Biochemist: The target is a pyridoxamine 5'-phosphate oxidase N-terminal domain-containing protein from Candidatus Roizmanbacteria, possibly just one domain of it. Where does our 67-residue minibinder sit?

Target: MKNTKQRLLEYLKGLKFMSVATHDKHLWTAWVYYVIDDDFNLYFVSQPDTDHCKSILKNGEIACAIADSHQNVTDKKVGIQLYGTASQLTDLQQLRWMLNLWNKVNPGIDKIINLKNIQKKIIKSRVFKVVPQKIKWFNEELYKEKEFEVFHF

Starting binder: SDDDEDLSPSEMVENLEKLIPMFAEELRKVKEEAKRSGSPAIKKLAAEMGEILMILKLHLTQYEAQQ

A model of the two together, with the target as the first chain:
């Protein structure tokens, strides 16, 4: 794939860490680990009593910045700025149902994989999903003097 | 929780590393069936499994950071 949107996805899949900016009464920022799906949705886990999660639950508007923190000042700049909407995934019952079904149809799988413990840990976590509306990708090597491309979702 | 001594972070990584490829392969099969049949129900199942796969991968990343 040669188009720049696919290259953006590959760039984002190669990173794990992002800053998120949230807003309720005032601005706040936090660092989170993320994963990204093929539709550019990002997922992260945070405790619901953290300041950024409290803000998201009241106002889902979010901005994110993602870049490799090991860039040197002389390197050509690569990074992204993202605007979108964050929400908590509240219905993890399908995960529980799916994993329970797997256990029933695959006798002996519980000797290899502790599905019950995985379910327990995941259900206790708080998962948030970020749906992007706009991504600005700075890539000096790719865009040269233009510096960036804007992607709308 | 009463079960604080379940799996350690490294044990969670080991278990997720086994589960994720198996789940991804089942998702691949469901996606192929959705494409072949055009069924809205099967497309919805594939989307739901896709989100579950992302949740599994997210937790792998979290536990890898804790090792």
């Amino acid at each position: 794939m040669k188009n720049t949107k696919q290259r953006l996805l590959e760039y984002l899949k190669g990173l794990k860490f992002m800053s998120v900016a949230t807003h309720d009464k005032h601005l706040w920022t936090a660092w989170v680990y993320y994963v990204i799906d093929d539709d550019f949705n990002l997922y992260f886990v945070s405790q619901p009593d953290t300041d950024h999660c409290k803000s998201i639950l009241k106002n889902g508007e979010i901005a994110c910045a993602i870049a490799d923190s090991h860039q040197n000042v002389t390197d050509k700049k690569v990074g992204i700025q993202l605007y979108g909407t964050a929400s908590q995934l509240t219905d993890l019952q399908q995960l529980r149902w799916m994993l329970n079904l797997w256990n029933k149809v695959n006798p002996g799988i519980d000797k290899i994989i502790n599905l019950k413990n995985i379910q327990k840990k995941i259900i206790k976590s708080r998962v948030f999903k970020v749906v992007p509306q706009k991504i600005k990708w700075f890539n000096e090597e790719l865009y040269k003097e233009k510096e960036f491309e804007v992607f709308h979702f | 929780s009463d079960d604080d001594e379940d799996l350690s972070p490294s044990e969670m990584v080991e278990n997720l590393e086994k589960l994720i490829p198996m789940f991804a392969e089942e998702l691949r099969k469901v996606k192929e069936e959705a494409k072949r049949s055009g069924s809205p129900a099967i497309k919805k199942l594939a989307a739901e499994m896709g989100e579950i796969l992302m949740i599994l991968k997210l937790h792998l990343t979290q536990y890898e950071a804790q090792q």

Structural biologist: Its first helix lies against a helical patch around target W102, I113 and I118. Its second reaches across strands carrying target Y33, V35, Y43, V45 and V127. All structures and binding outcomes here are computed predictions, not measurements.

Biochemist: Taking each variant against the best design so far, what does T61D do?

Structural biologist: Predicted binding is weaker. Binder T61, in the second helix, rests against target Y33. Aspartate trades that for a salt bridge with target K16, while binder I55 loses target L95 and I122. The charge pair apparently cannot repay the lost packing.

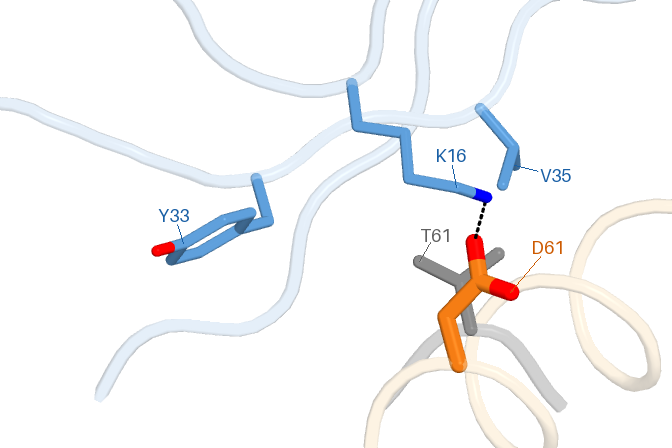
T61D near target K16, Y33 and V35, with the old side chain gray, the new one orange and target residues blue. Each close-up shows one of several predicted models, with close polar atoms joined by dashes; the text goes by what most predictions agree on, which may be fewer bonds.

Biochemist: What about M54I, in the same helix?

Structural biologist: Predicted binding is essentially unchanged. Methionine spans target V35, I36, D37 and Y43, and isoleucine keeps all but I36. A shorter hydrophobic side chain seems adequate, but the swap is not kept.

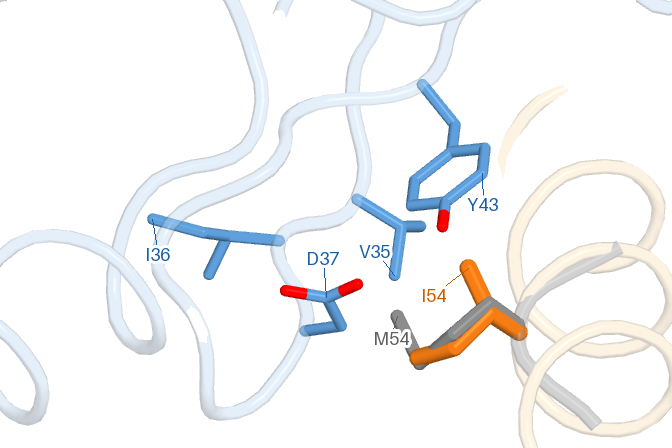
M54I beside target V35, I36, D37 and Y43.

Biochemist: And M54Q+K57V?

Structural biologist: This variant underperforms in silico. Glutamine retains target I36, D37 and Y43 but loses V35, which binder position 57 only grazes as either lysine or valine. Polarity at 54 may suit this patch poorly, though the swaps cannot be separated.

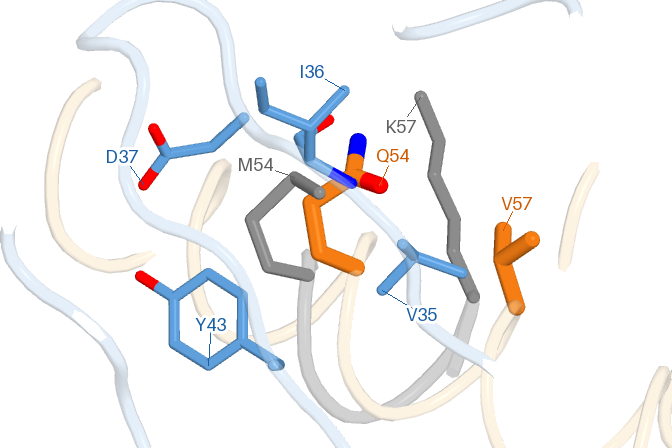
M54Q+K57V with target V35, I36, D37 and Y43.

Biochemist: How does E51Y+E64Q fare?

Structural biologist: It is inferior by the score. Both glutamates form salt bridges from the second helix, binder E51 with target K129 and binder E64 with target K16. Tyrosine keeps only target L89, losing Y43 too, and glutamine finds no stable partner. Removing those charge pairs is a plausible cause.

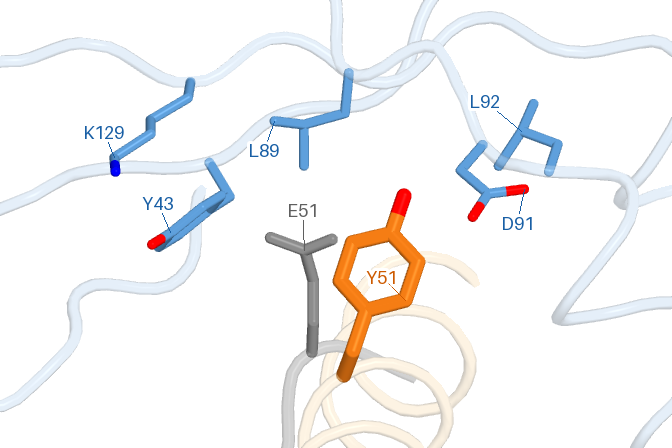
E51Y among target Y43, L89, L92 and K129.

Biochemist: What happens with N15R+E51S?

Structural biologist: Predicted binding is much weaker, and the binder cannot be placed reliably. Binder N15, in the first helix, normally touches target I113 and I118 and hydrogen-bonds to the N114 backbone. Arginine is bulkier, and serine cannot replace the salt bridge to target K129. Either could matter, but there are no trustworthy new contacts to inspect.

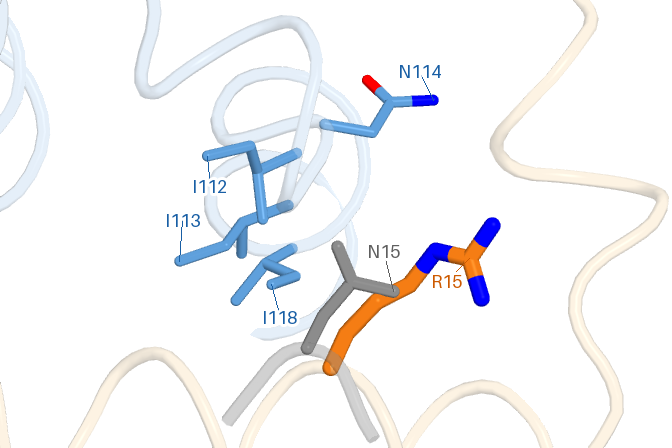
N15R near target I112, I113, N114 and I118.

Biochemist: And L58E+A65L?

Structural biologist: The pair underperforms badly in silico, with no dependable binding arrangement. Binder L58 nestles among target V35, Y43, F44, V45 and V127, while binder A65 meets target Y33. Burying a charge on that hydrophobic surface is probably costly, although the larger residue at 65 may contribute.

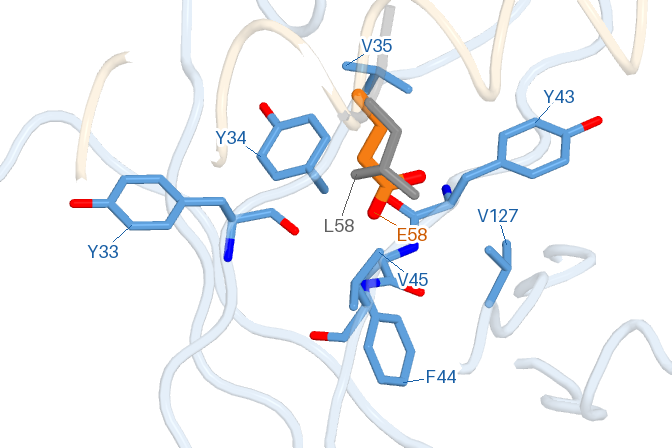
L58E, laid onto the earlier design's pose, with target V35, Y43, F44, V45 and V127.

Biochemist: What does Q62M give?

Structural biologist: Predicted binding is stronger. Glutamine, late in the second helix, touches target Y33 and V45. Methionine keeps just V45, and binder L58 picks up target Y34. A nonpolar side chain probably suits the valine better than an amide does. This becomes the best design so far.

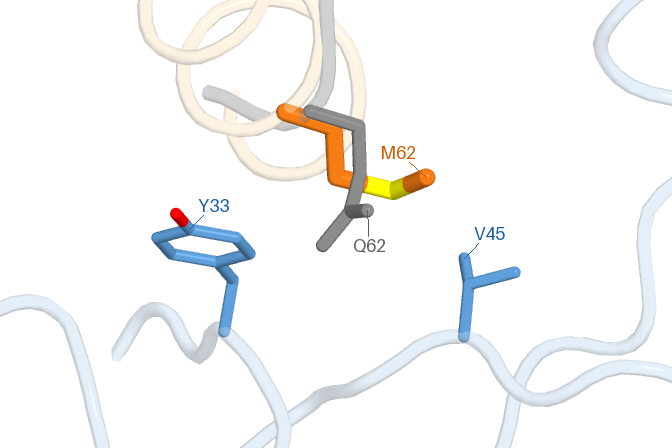
Q62M beside target Y33 and V45.

Biochemist: How about L7N, in the binder's N-terminal loop?

Structural biologist: The score is about level. Leucine lies against target N114 and N117, with a backbone hydrogen bond to N117. Asparagine meets target K121 instead, and binder D6 takes up a backbone bond to N117. The loop seems able to rearrange, and L7 stays.

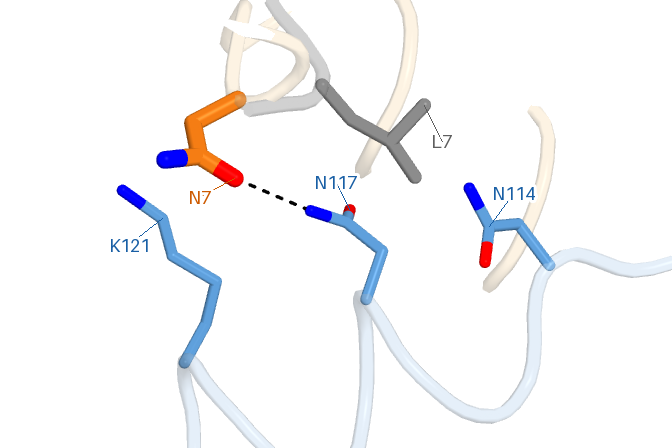
L7N near target N114, N117 and K121.

Biochemist: And N15E?

Structural biologist: Predicted binding is improved. Glutamate preserves the hydrogen bond to the target N114 backbone and the contact with I118, and now also leans against N114. Binder L19 gains target L99, and the N-terminal loop forms new backbone bonds while losing other contacts. The longer side chain may seat the helix better. E15 is carried forward with M62.

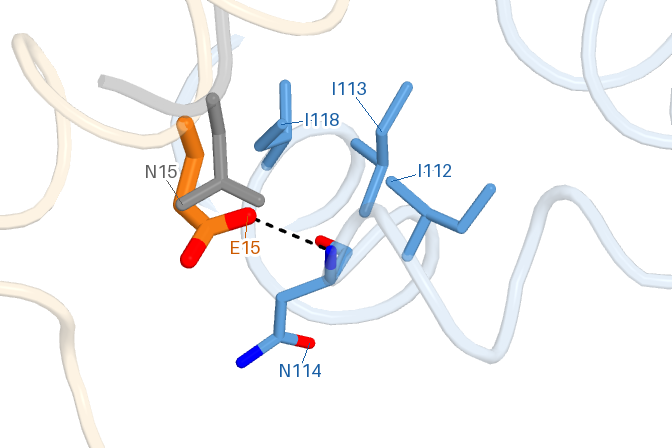
N15E with target I112, I113, N114 and I118.

Biochemist: What comes of L45K+I52D?

Structural biologist: Predicted binding is reduced. Both original residues, in the second helix, cover target M98. Lysine moves to target W97, while aspartate still touches L95 and hydrogen-bonds to the backbone of L95, R96 and W97. Both leave M98, suggesting that polar bonds do not replace hydrophobic cover there.

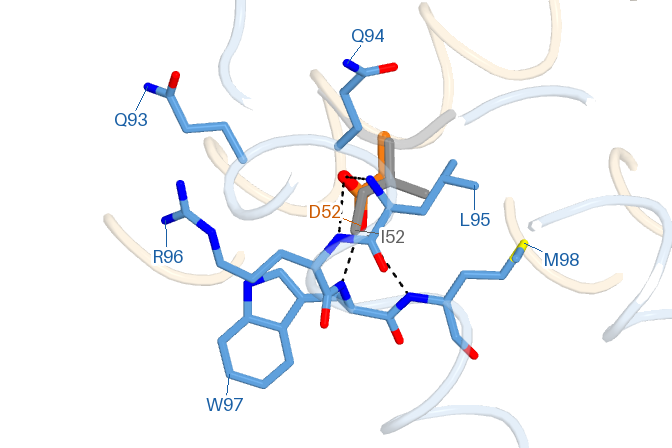
I52D beside target L95, R96, W97 and M98.

Biochemist: And L56F?

Structural biologist: It makes no real difference in silico. Leucine, in the second helix, hardly reaches target L95 and I122, whereas phenylalanine engages both, plus L99. However, binder L19 loses target L99 and L115, so the gain may be offset. L56 remains.

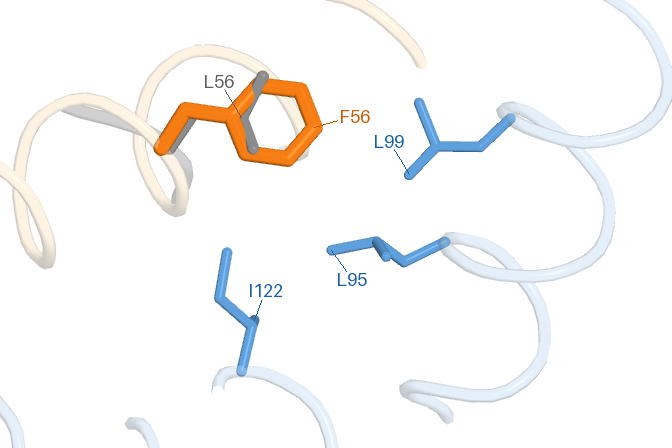
L56F with target L95, L99 and I122.

Biochemist: How does M12F+E64D compare?

Structural biologist: It is inferior by the score. Phenylalanine, in the first helix, touches target I118 and K121 just as methionine does. Aspartate keeps the charge at 64 but loses the salt bridge to target K16, perhaps through shorter reach. Neither swap can be blamed alone.

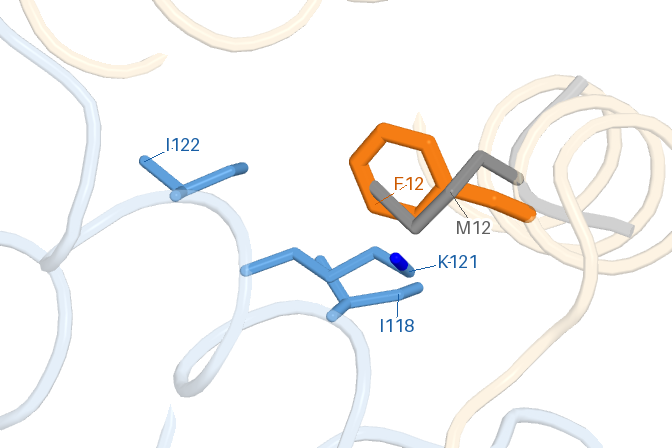
M12F near target I118, K121 and I122.

Biochemist: What about T61I?

Structural biologist: Predicted binding is about the same. Threonine by now touches target K16 and Y33. Isoleucine keeps both and adds V35, while binder L58 loses target V127. The position seems to tolerate a neutral, branched residue better than aspartate, and T61 stays.

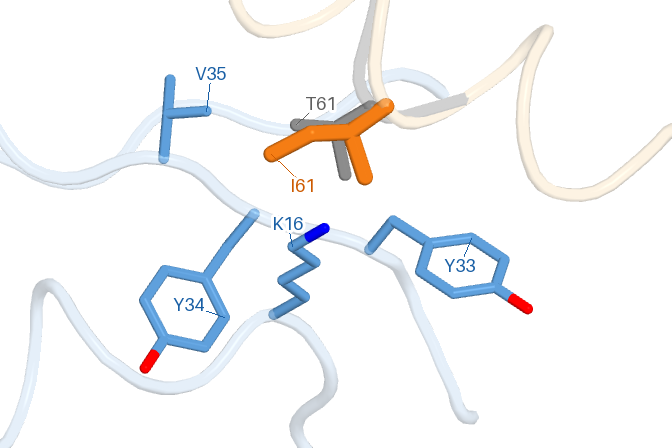
T61I beside target K16, Y33, Y34 and V35.

Biochemist: And D6N?

Structural biologist: This leaves predicted binding effectively unchanged. The loop aspartate's salt bridge with target K121 becomes a hydrogen bond to the same lysine. The charge appears dispensable here, but the swap is not adopted.

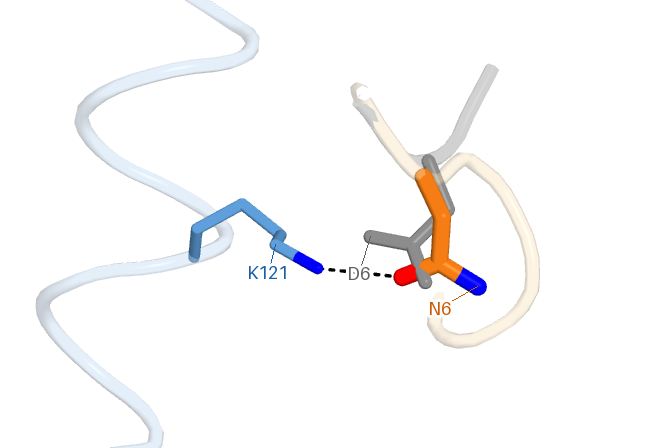
D6N next to target K121.

Biochemist: What does L58A+H59F do?

Structural biologist: It outperforms the best design so far in silico. Alanine gives up leucine's broad contact with the strands, retaining only target Y43. Histidine touches target I122 and hydrogen-bonds to S125, whereas phenylalanine spreads across V45, L92, I122, S125 and V127. The ring thus takes over V45 and V127, perhaps using room that alanine frees. Neither swap appears alone, so the pair shares the credit and is kept.

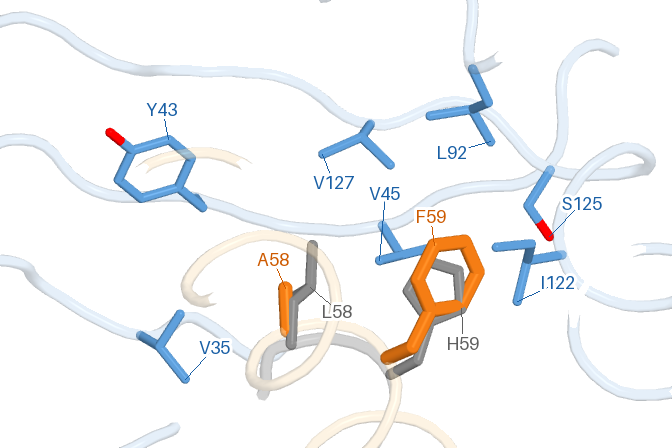
L58A+H59F among target Y43, V45, L92, I122, S125 and V127.

Biochemist: And M12I+F59Y?

Structural biologist: Predicted binding is weaker. Isoleucine keeps target K121 but loses I118. Tyrosine hydrogen-bonds to target S125 and the I122 backbone, yet loses L92, and binder L45 and M49 come away from target M98. The hydroxyl may disturb a hydrophobic fit, though the change at 12 could also be responsible.

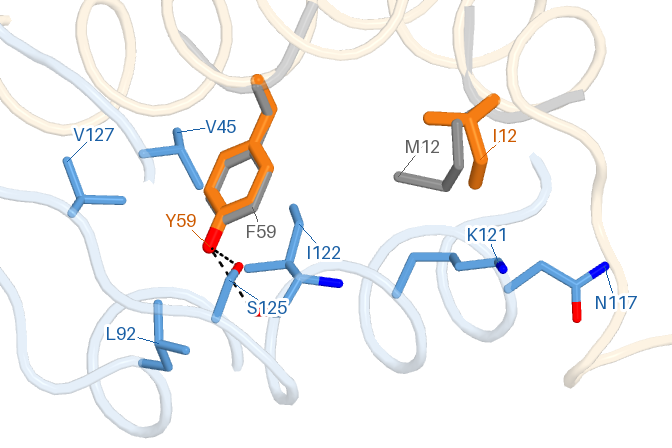
M12I+F59Y with target V45, L92, K121, I122, S125 and V127.

Biochemist: Which design is best overall?

Structural biologist: The one carrying N15E+L58A+H59F+Q62M. Its predicted binding is far stronger than the starting design's, and its interface is modelled with confidence.

Final binder: SDDDEDLSPSEMVEELEKLIPMFAEELRKVKEEAKRSGSPAIKKLAAEMGEILMILKAFLTMYEAQQ

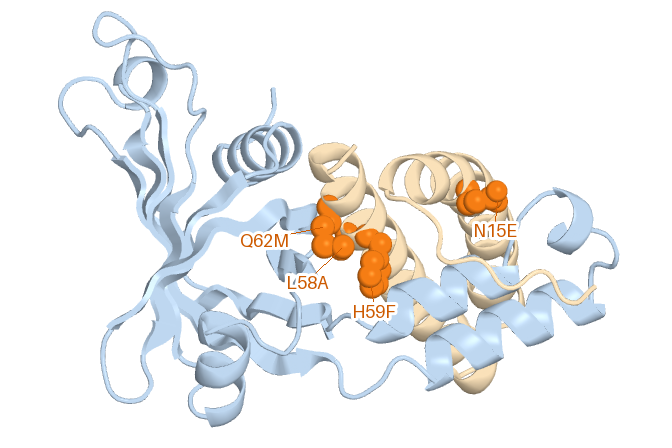
The final complex, with the target pale blue, the binder pale orange and side chains that differ from the start as orange spheres.

Biochemist: So what does this target want from a binder?

Structural biologist: The predictions favor hydrophobic cover with polar partners around it. Binder F59, paired with a small A58, fits among target V45, L92, I122 and V127, with M62 also on V45 and methionine or isoleucine at 54 against V35 and Y43. Binder L45 and I52 cover target M98, and M12 meets I118. Binder L19, M22 and F23 surround target W102, and I55 meets L95, though these positions are never varied.

Among polar residues, the predictions favor glutamate at binder 15, bonding to the target N114 backbone, and keeping E51 and E64, which can pair with target K129 and K16. Loop positions 6 and 7 look forgiving.

They argue against aspartate at 61 and, from paired swaps only, against charges at 45, 52 or 58, arginine at 15, glutamine at 54 and tyrosine at 59. Above all, avoid giving up hydrophobic packing to gain a salt bridge or hydrogen bond.